# Shaping a nanobody against a Bacteroidota ribosomal-protein-alanine N-acetyltransferase

A proline in one of the target's loops is the landmark of this site, with aromatic side chains from the binder gathered around it. The target is a ribosomal-protein-alanine N-acetyltransferase from Bacteroidota, and the binder is a 112-residue nanobody. All structures and binding outcomes here are computed, and none has been measured.

Target sequence: MNLPPYDKFPEIDSETIILREIQDDDIKDVVEISFYDAMPALTVENAKEMQDRINLDYQNGSSIHWGIANKQTNQIMGTLGYYRGFDHGIGELGCVLKSEFYGKGFMTTAMKLAAEFGINYMVLQK

Starting nanobody: EVQLVESGGGLVQAGGSLRLSCVASGITVSIAFLAWYRQPPGNERDWVATIAGVFIGYADSVKGRFTVSRDNAKNTLYLQMNSLEPEDTATYYCWDNFNRIWGQGTLVTVSS

Structure prediction before any mutation:
């Protein structure tokens, strides 16, 4: 398997969205969808702490999380990632969108892109 | 207007069970990001459980004893609490993470 961390954070494009690294600038815009270990962020400070923990998990090879950004505006619309390690070659993928972006195909597209990355690049069994 | 109304609290003996309800209006529970918190007497609110899409998670102190679920037809979030302990005594709150709204809370008292 080819597990995180990587030399460069893997960005994944489609026609409508880009899966990219969440930056400090994004934190204020993602509080409503930020969580760590299922616990939601209640403040911007919580969201930043949670993103720092997520980034540490990436560096330790136990997760990878993307922001789901609108390709034209670069606005974060949601988050998606493998969040429970890769024991036994199994990756579990989770996705959350801001409520205004549901029903437009963004989740389906994002999940397909990340699943293909998991199978083809990380060489997950499942 | 978004509203969350908790119910189902009460007095129960240790080892007992309760099911809490959170009836939502102004949102659709099936696509919402919802959580249960609790505030023990004299303490801060503690996270209990989350349900967001297909994603479900629990605080370590309640794993295996509590189950979060929802009924989309009734637009209601549930917390099934089993094997209750005196330490579970608290006011339980429903939280809508997208809208940043708390419910009014429902009191659960677990006696020994």
């Amino acid at each position: 398997m080819n597990l995180p961390p990587y030399d460069k954070f893997p960005e994944i494009d489609s026609e409508t969205i880009i899966l990219r690294e969440i930056q400090d600038d994004d934190i204020k815009d993602v509080v409503e969808i930020s969580f760590y270990d299922a616990m939601p962020a209640l403040t911007v400070e919580n969201a930043k702490e949670m993103q720092d923990r997520i980034n540490l998990d990436y560096q330790n090879g136990s997760s990878i999380h993307w922001g789901i950004a609108n390709k034209q505006t670069n606005q974060i619309m949601g988050t998606l990632g493998y969040y429970r390690g890769f024991d036994h070659g199994i990756g579990e993928l989770g996705c959350v969108l801001k409520s205004e972006f549901y029903g437009k195909g963004f989740m389906t597209t994002a999940m397909k892109l990340a699943a293909e990355f998991g199978i083809n690049y990380m060489v997950l069994q499942k | 207007e978004v509203q969350l109304v908790e119910s189902g609290g009460g007095l129960v003996q240790a080892g007992g069970s309760l099911r809490l309800s959170c009836v939502a209006s102004g949102i659709t529970v099936s696509i919402a990001f919802l959580a249960w918190y609790r505030q023990p007497p004299g303490n801060e609110r503690d996270w209990v459980a989350t349900i967001a899409g297909v994603f479900i998670g629990y605080a370590d102190s309640v794993k295996g004893r509590f189950t979060v679920s929802r009924d989309n037809a009734k637009n209601t979030l549930y917390l099934q609490m089993n094997s209750l302990e005196p330490e579970d005594t608290a006011t339980y709150y429903c939280w809508d993470n997208f809208n940043r709204i708390w419910g009014q809370g429902t009191l659960v008292t677990v006696s020994s």

Numbering runs sequentially along each chain, without an antibody scheme. Target residues are always marked as such, and all others belong to the nanobody. Each trial modifies the baseline, meaning the best design so far.

## Around the target's Pro40 loop

Trial 1 puts leucine in place of Phe33 in CDR1 and phenylalanine in place of Gly57 in CDR2. Phe33 rests against target Ile33, Phe35 and Pro40, while Gly57 grazes target Ala38. The predicted verdict is destabilizing for binding. No reliable pose emerges, so either the lost ring or the added bulk could be responsible.

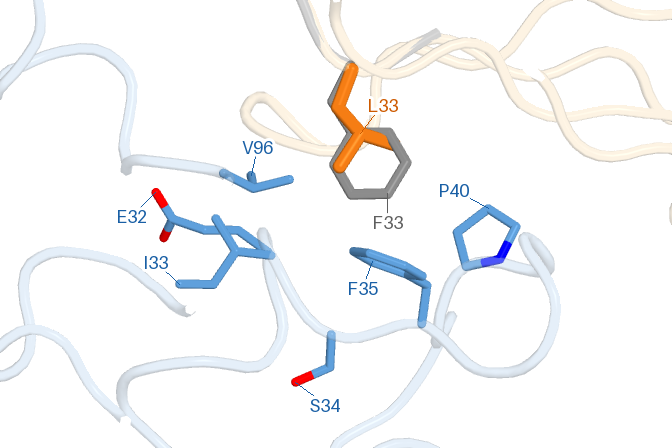
Leucine in place of Phe33, overlaid on the earlier pose near target Ile33, Phe35 and Pro40, with the old side chain gray, the new one orange and target residues blue. Only one of the repeated predictions is pictured each time, with dashes for its possible hydrogen bonds; the description keeps to bonds found in a majority of the models.

Trial 2 uses aspartate in place of Thr50 in CDR2 and tyrosine in place of Arg100 in CDR3. Thr50 touches target Ala38 and hydrogen-bonds to its backbone. Arg100 bonds to the backbone of target Ala41 and Leu42 and leans on that leucine. The pair is predicted to be affinity-lowering. The complex cannot be modelled with confidence, though both substitutions plausibly disturb backbone hydrogen bonds.

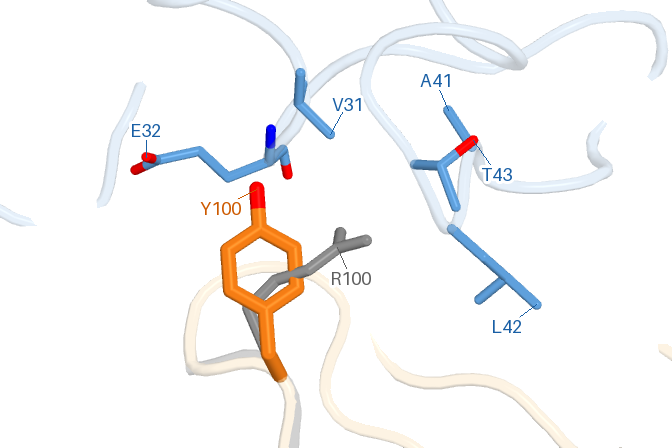
Tyrosine in place of Arg100, overlaid on the earlier pose beside target Ala41 and Leu42.

Trial 3 has phenylalanine in place of Ala35, a CDR1 residue that only brushes target Pro40. Against the baseline, predicted binding is weaker. There is no dependable pose, but the proline already has aromatic neighbours, and another ring may not fit.

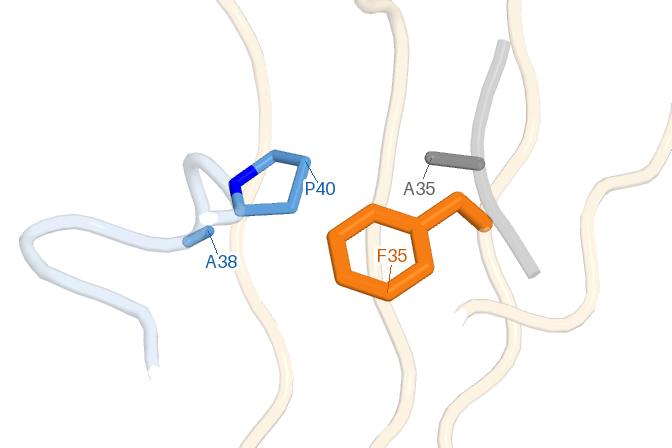
Phenylalanine in place of Ala35, with target Ala38 and Pro40.

Trial 4 tests tryptophan in place of Thr50, the hydrogen-bond partner of target Ala38. The models suggest this is probably a worse binder, and its placement is uncertain. Together with the aspartate variant, this hints that the position suits a small, neutral hydroxyl side chain.

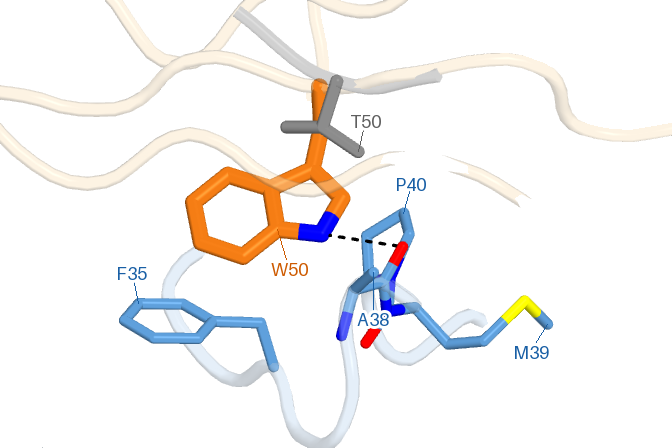
Tryptophan in place of Thr50, with target Ala38, Met39 and Pro40.

Trial 5 combines glutamine in place of Phe33 with phenylalanine in place of Arg100, changing the contacts with target Ile33, Phe35 and Pro40 and with target Ala41 and Leu42, respectively. This is predicted to weaken binding, and no convincing pose results. Glutamine brings polarity to a greasy patch and a phenyl ring cannot make arginine's hydrogen bonds, so either could be costly. The starting design remains the baseline.

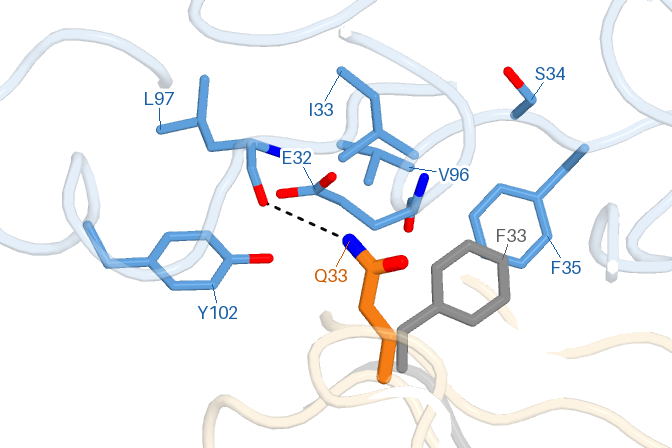
Glutamine in place of Phe33, with target Ile33, Phe35 and Val96.

## CDR2 and the contacts near target Glu32

Trial 6 introduces leucine in place of Phe55 and serine in place of Asn97. Phe55, in CDR2, lies against target Phe35, Ala38 and Tyr83. Asn97, in CDR3, touches target Glu32 and hydrogen-bonds to its backbone. The computed verdict is strongly stabilizing for binding, and this becomes the baseline.

Leu55 keeps the same partners, and Ser97 keeps the hydrogen bond without the packing. Val54 now reaches target Cys95, Ala35 settles on target Pro40, and Phe33 trades target Phe35 for Glu32, while Phe98 loses target Ile33. Smaller side chains may let the nanobody seat more closely, though neither substitution can take the credit alone.

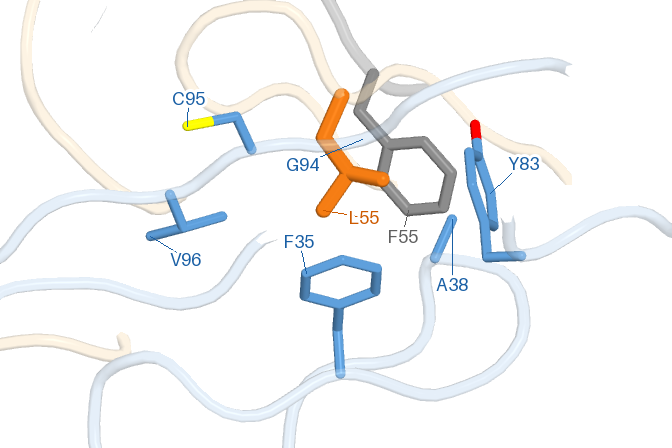
Leucine in place of Phe55, with target Phe35, Ala38 and Tyr83.

Trial 7 places lysine in place of Ala52, which lightly touches target Cys95 and Val96. The variant is predicted to be affinity-preserving and is not carried forward. Lys52 packs against target Val96, but Phe33 loses that residue and Ile31 loses target Tyr102. With other contacts forming nearby, gains and losses seem to cancel.

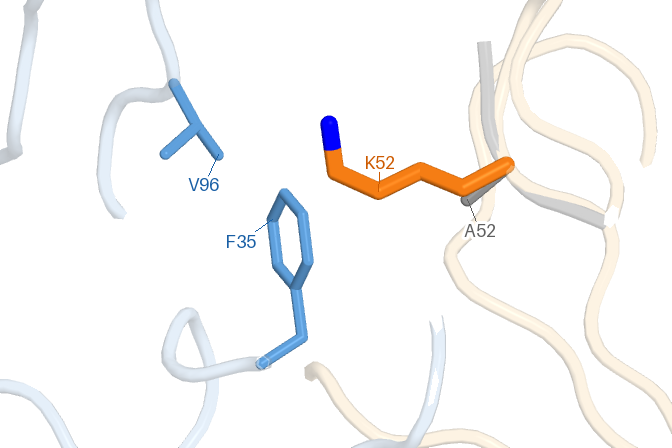
Lysine in place of Ala52 near target Phe35 and Val96, with the old binder overlaid on the new pose.

Trial 8 takes asparagine in place of Leu55 and aspartate in place of Phe98. Leu55 covers target Phe35, Ala38 and Tyr83, and Phe98, in CDR3, meets target Glu32, Val96, Lys98 and Ser99. Predicted binding is far weaker than the baseline's, with no trustworthy pose. Both substitutions remove hydrophobic surface, and the aspartate may also be repelled by target Glu32.

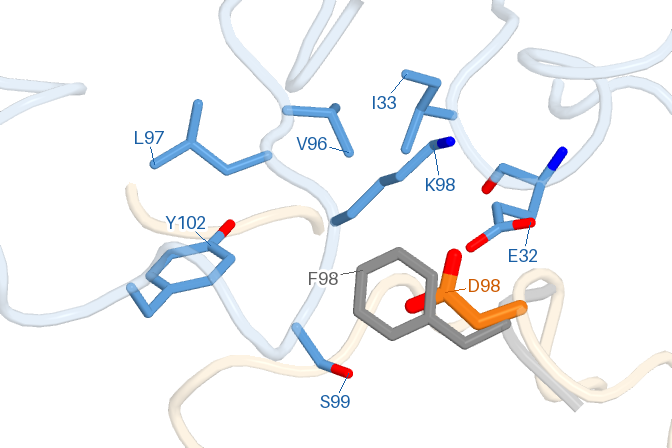
Aspartate in place of Phe98, overlaid on the earlier pose near target Glu32, Val96, Lys98 and Ser99.

Trial 9 pairs serine in place of Gly57 with arginine in place of Tyr58. Both old residues skim target Arg84, and Gly57 also skims target Ala38. By prediction, this is probably a worse binder. Ser57 stays marginal, Arg58 finds no lasting partner, Thr50 stops packing on target Ala38, and Phe98 loses target Lys98. A positive charge near target Arg84 may be unwelcome, but the contacts do not settle the cause.

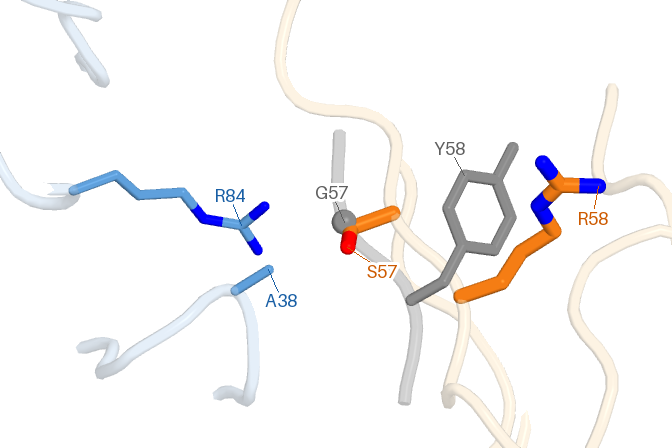
Serine in place of Gly57 and arginine in place of Tyr58, with target Ala38 and Arg84.

## The flanks at target Tyr102 and Leu42

Trial 10 sets asparagine in place of Ile31, the CDR1 residue lying against target Tyr102. This is predicted to weaken binding greatly, and the models give no firm pose. Asparagine is similar in size but polar, which suggests that the tyrosine ring needs a nonpolar partner here.

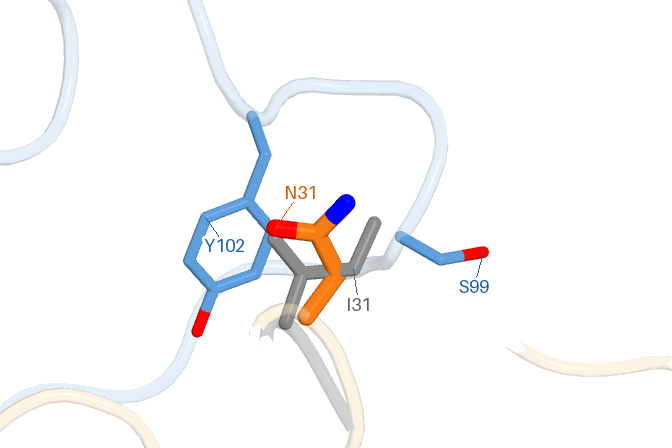
Asparagine in place of Ile31, overlaid on the earlier pose near target Ser99 and Tyr102.

Trial 11 has leucine in place of Trp95 and isoleucine in place of Arg100, both in CDR3. Trp95 spans target Pro40 and Leu42, while Arg100 touches target Leu42 and bonds to its backbone. The predicted verdict is strongly destabilizing for binding.

Leu95 hardly reaches either partner, and Ile100 keeps the packing without the hydrogen bond. Tyr37 loses target Leu42, Val54 loses target Cys95, Ser97 loses its bond to target Glu32, and Lys63 approaches the like-charged target Arg84. Loosening the hold on this loop seems to shift the whole interface.

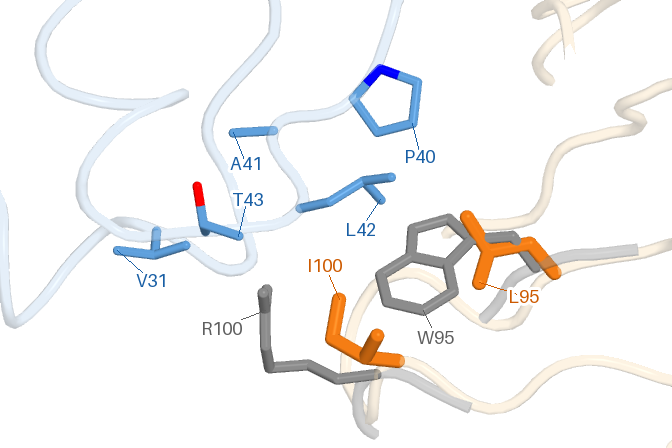
Leucine in place of Trp95 and isoleucine in place of Arg100, with target Pro40, Ala41 and Leu42.

Trial 12 changes just one of those positions, with methionine in place of Trp95 over target Pro40 and Leu42. The variant is computed to be affinity-lowering. Met95 retains only the proline, which Tyr37 now loses, and new contacts from Phe98 and Arg100 do not compensate. Like leucine, methionine probably lacks the breadth to cover both target residues.

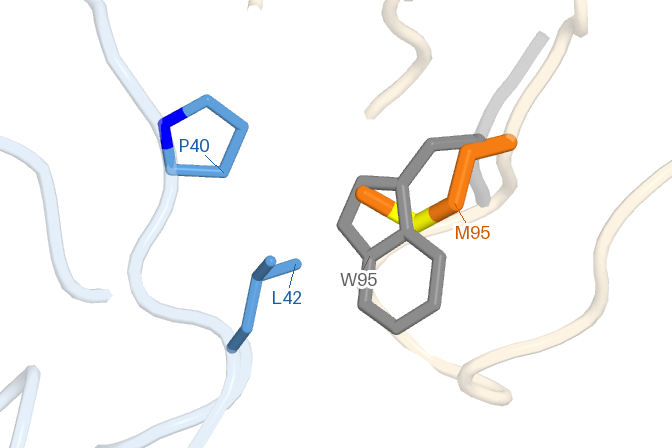
Methionine in place of Trp95, with target Pro40 and Leu42.

## Along the target's Cys95 strand and across to CDR3

Trial 13 puts methionine in place of Gly53, a CDR2 residue in faint contact with target Tyr102. Predicted binding is stronger than the baseline's, and the substitution is carried forward. Met53 packs against target Tyr102 and Met107, and Val54 gains a backbone-to-backbone hydrogen bond with target Cys95. The flexible, nonpolar side chain probably fills vacant space and steadies CDR2 against the strand.

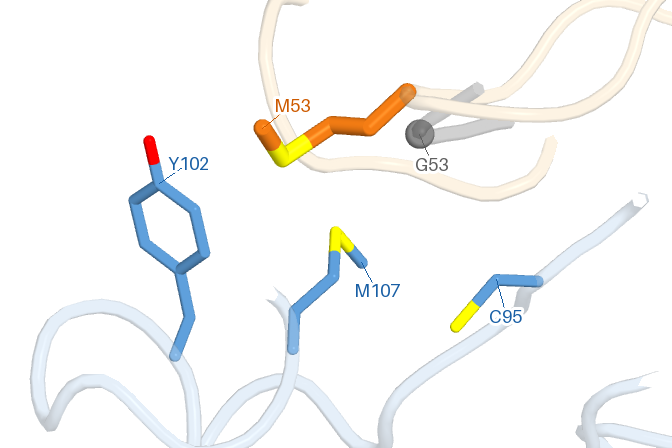
Methionine in place of Gly53, with target Cys95, Tyr102 and Met107.

Trial 14 brings glutamate in place of Ile56 and leucine in place of Phe98. Ile56 makes a backbone hydrogen bond to target Arg84, and Phe98 contacts target Glu32, Val96, Lys98 and Ser99. The prediction is that this is probably a better binder, so it becomes the baseline.

Glu56 makes backbone hydrogen bonds to both target Tyr83 and Arg84. Leu98 touches only target Glu32, and Val54 loses its packing against target Cys95. The added bond, or an acid near the arginine, may outweigh the reduced packing, but neither substitution is tested alone.

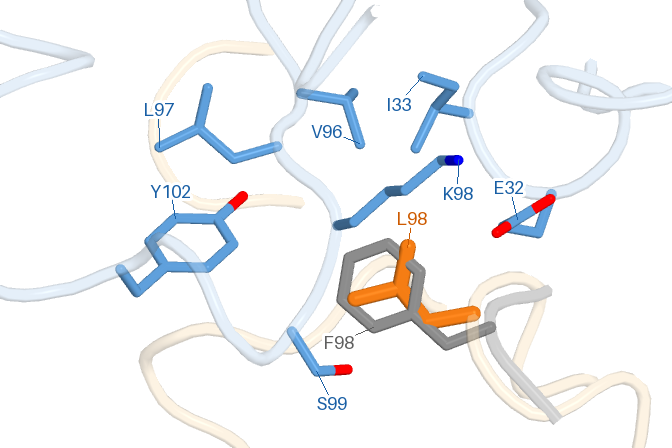
Leucine in place of Phe98, with target Glu32, Val96, Lys98 and Ser99.

Trial 15 uses phenylalanine in place of Ser97 and threonine in place of Leu98. Ser97 bonds to the backbone of target Glu32, and Leu98 rests against the same residue. This is predicted to weaken binding sharply.

Both leave the glutamate, Phe97 for target Pro40 and Leu42, and Thr98 for target Ser99. Ala35 and Tyr37 lose target Pro40, and Thr50 no longer packs on target Ala38, although Ile31 gains a backbone hydrogen bond to target Tyr102. The new ring may be displacing the proline's established partners.

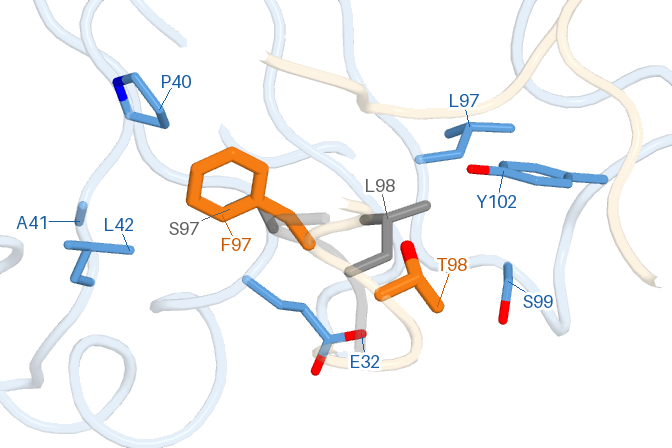
Phenylalanine in place of Ser97 and threonine in place of Leu98, with target Glu32, Pro40, Leu42 and Ser99.

Trial 16 tries isoleucine in place of Val54, which bonds backbone to backbone with target Cys95 and touches target Met107 and Met111. The computed verdict is neutral for binding, so valine stays. Ile54 keeps those interactions and adds packing against target Gly94 and Cys95. Valine apparently already supplies what this spot needs.

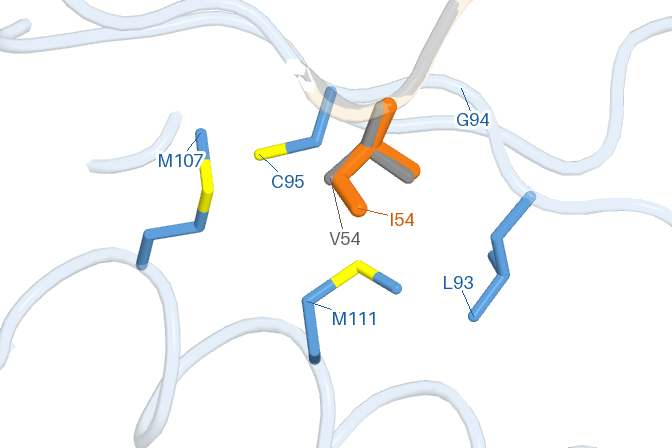
Isoleucine in place of Val54, with target Gly94, Cys95, Met107 and Met111.

## The ends of the target's Glu32 to Leu42 segment

Trial 17 has glycine in place of Arg100, which hydrogen-bonds to the backbone of target Leu42. The variant is predicted to be strongly affinity-lowering, and no reliable pose is found. Every variant lacking this arginine fares worse, consistent with its hydrogen bond being an anchor, although glycine may also make CDR3 floppier.

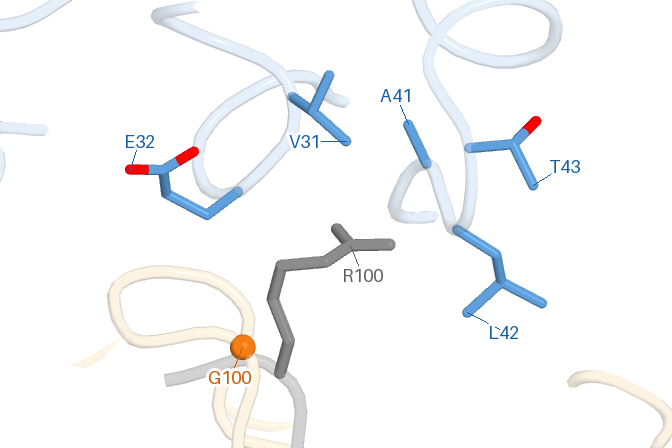
Glycine in place of Arg100, with target Ala41, Leu42 and Thr43.

Trial 18 tests leucine in place of Phe33 on its own. The ring here contacts target Glu32, Ile33, Pro40 and Val96. Against the baseline, predicted binding is weaker. Leu33 keeps only target Val96, while Val54 loses target Met107 and Trp95 loses target Pro40. As with the earlier leucine and glutamine variants, the likely problem is losing a ring wide enough to bridge loop and strand.

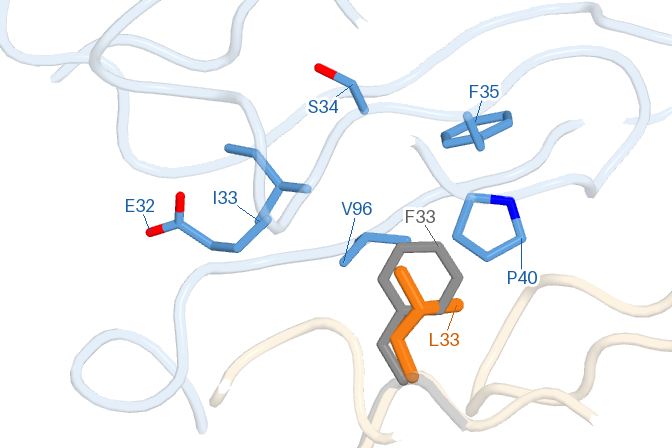
Leucine in place of Phe33, with target Glu32, Ile33, Pro40 and Val96.

## The resulting interface

The best design overall comes from trial 14. It carries methionine in place of Gly53, leucine in place of Phe55, glutamate in place of Ile56, serine in place of Asn97 and leucine in place of Phe98. It is predicted to bind far better than the starting nanobody, with a confidently modelled interface.

Final nanobody: EVQLVESGGGLVQAGGSLRLSCVASGITVSIAFLAWYRQPPGNERDWVATIAMVLEGYADSVKGRFTVSRDNAKNTLYLQMNSLEPEDTATYYCWDSLNRIWGQGTLVTVSS

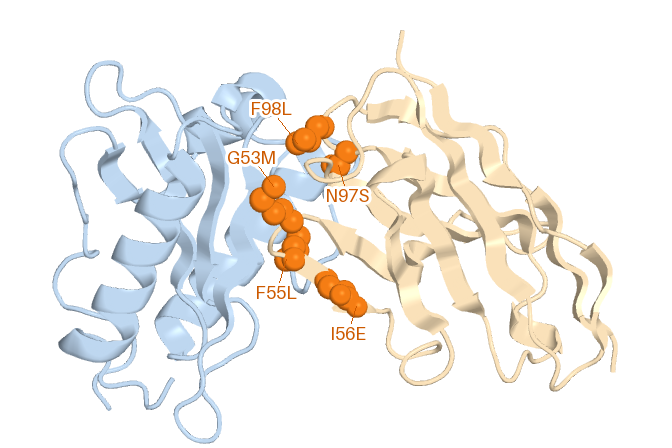
The whole final complex, with the target pale blue, the binder pale orange and side chains that differ from the start as orange spheres.

## What this target wants from a binder

Around target Pro40 and Leu42, the predictions favor broad aromatic side chains at Phe33 and Trp95, with a small Ala35 among them. Framework residues Tyr37, Trp47 and Trp102 complete that surface but are not varied here. The target's backbone is best served by a small hydroxyl at Thr50 for target Ala38, another at Ser97 for target Glu32, and the long hydrogen-bond donor Arg100 for target Leu42.

Elsewhere, the models prefer nonpolar Ile31 and Met53 against target Tyr102, and valine or isoleucine at position 54, bonded to target Cys95 and facing target Met107 and Met111. Leu55, Glu56 and Leu98 also belong to the favored design, though each, like Ser97, arrives in a pair.

The predictions argue against bulky rings at positions 35, 50 and probably 97, against shrinking Phe33 or Trp95, and against replacing Arg100. They also disfavor polar side chains at position 31 and, on paired evidence only, at 55 and 98.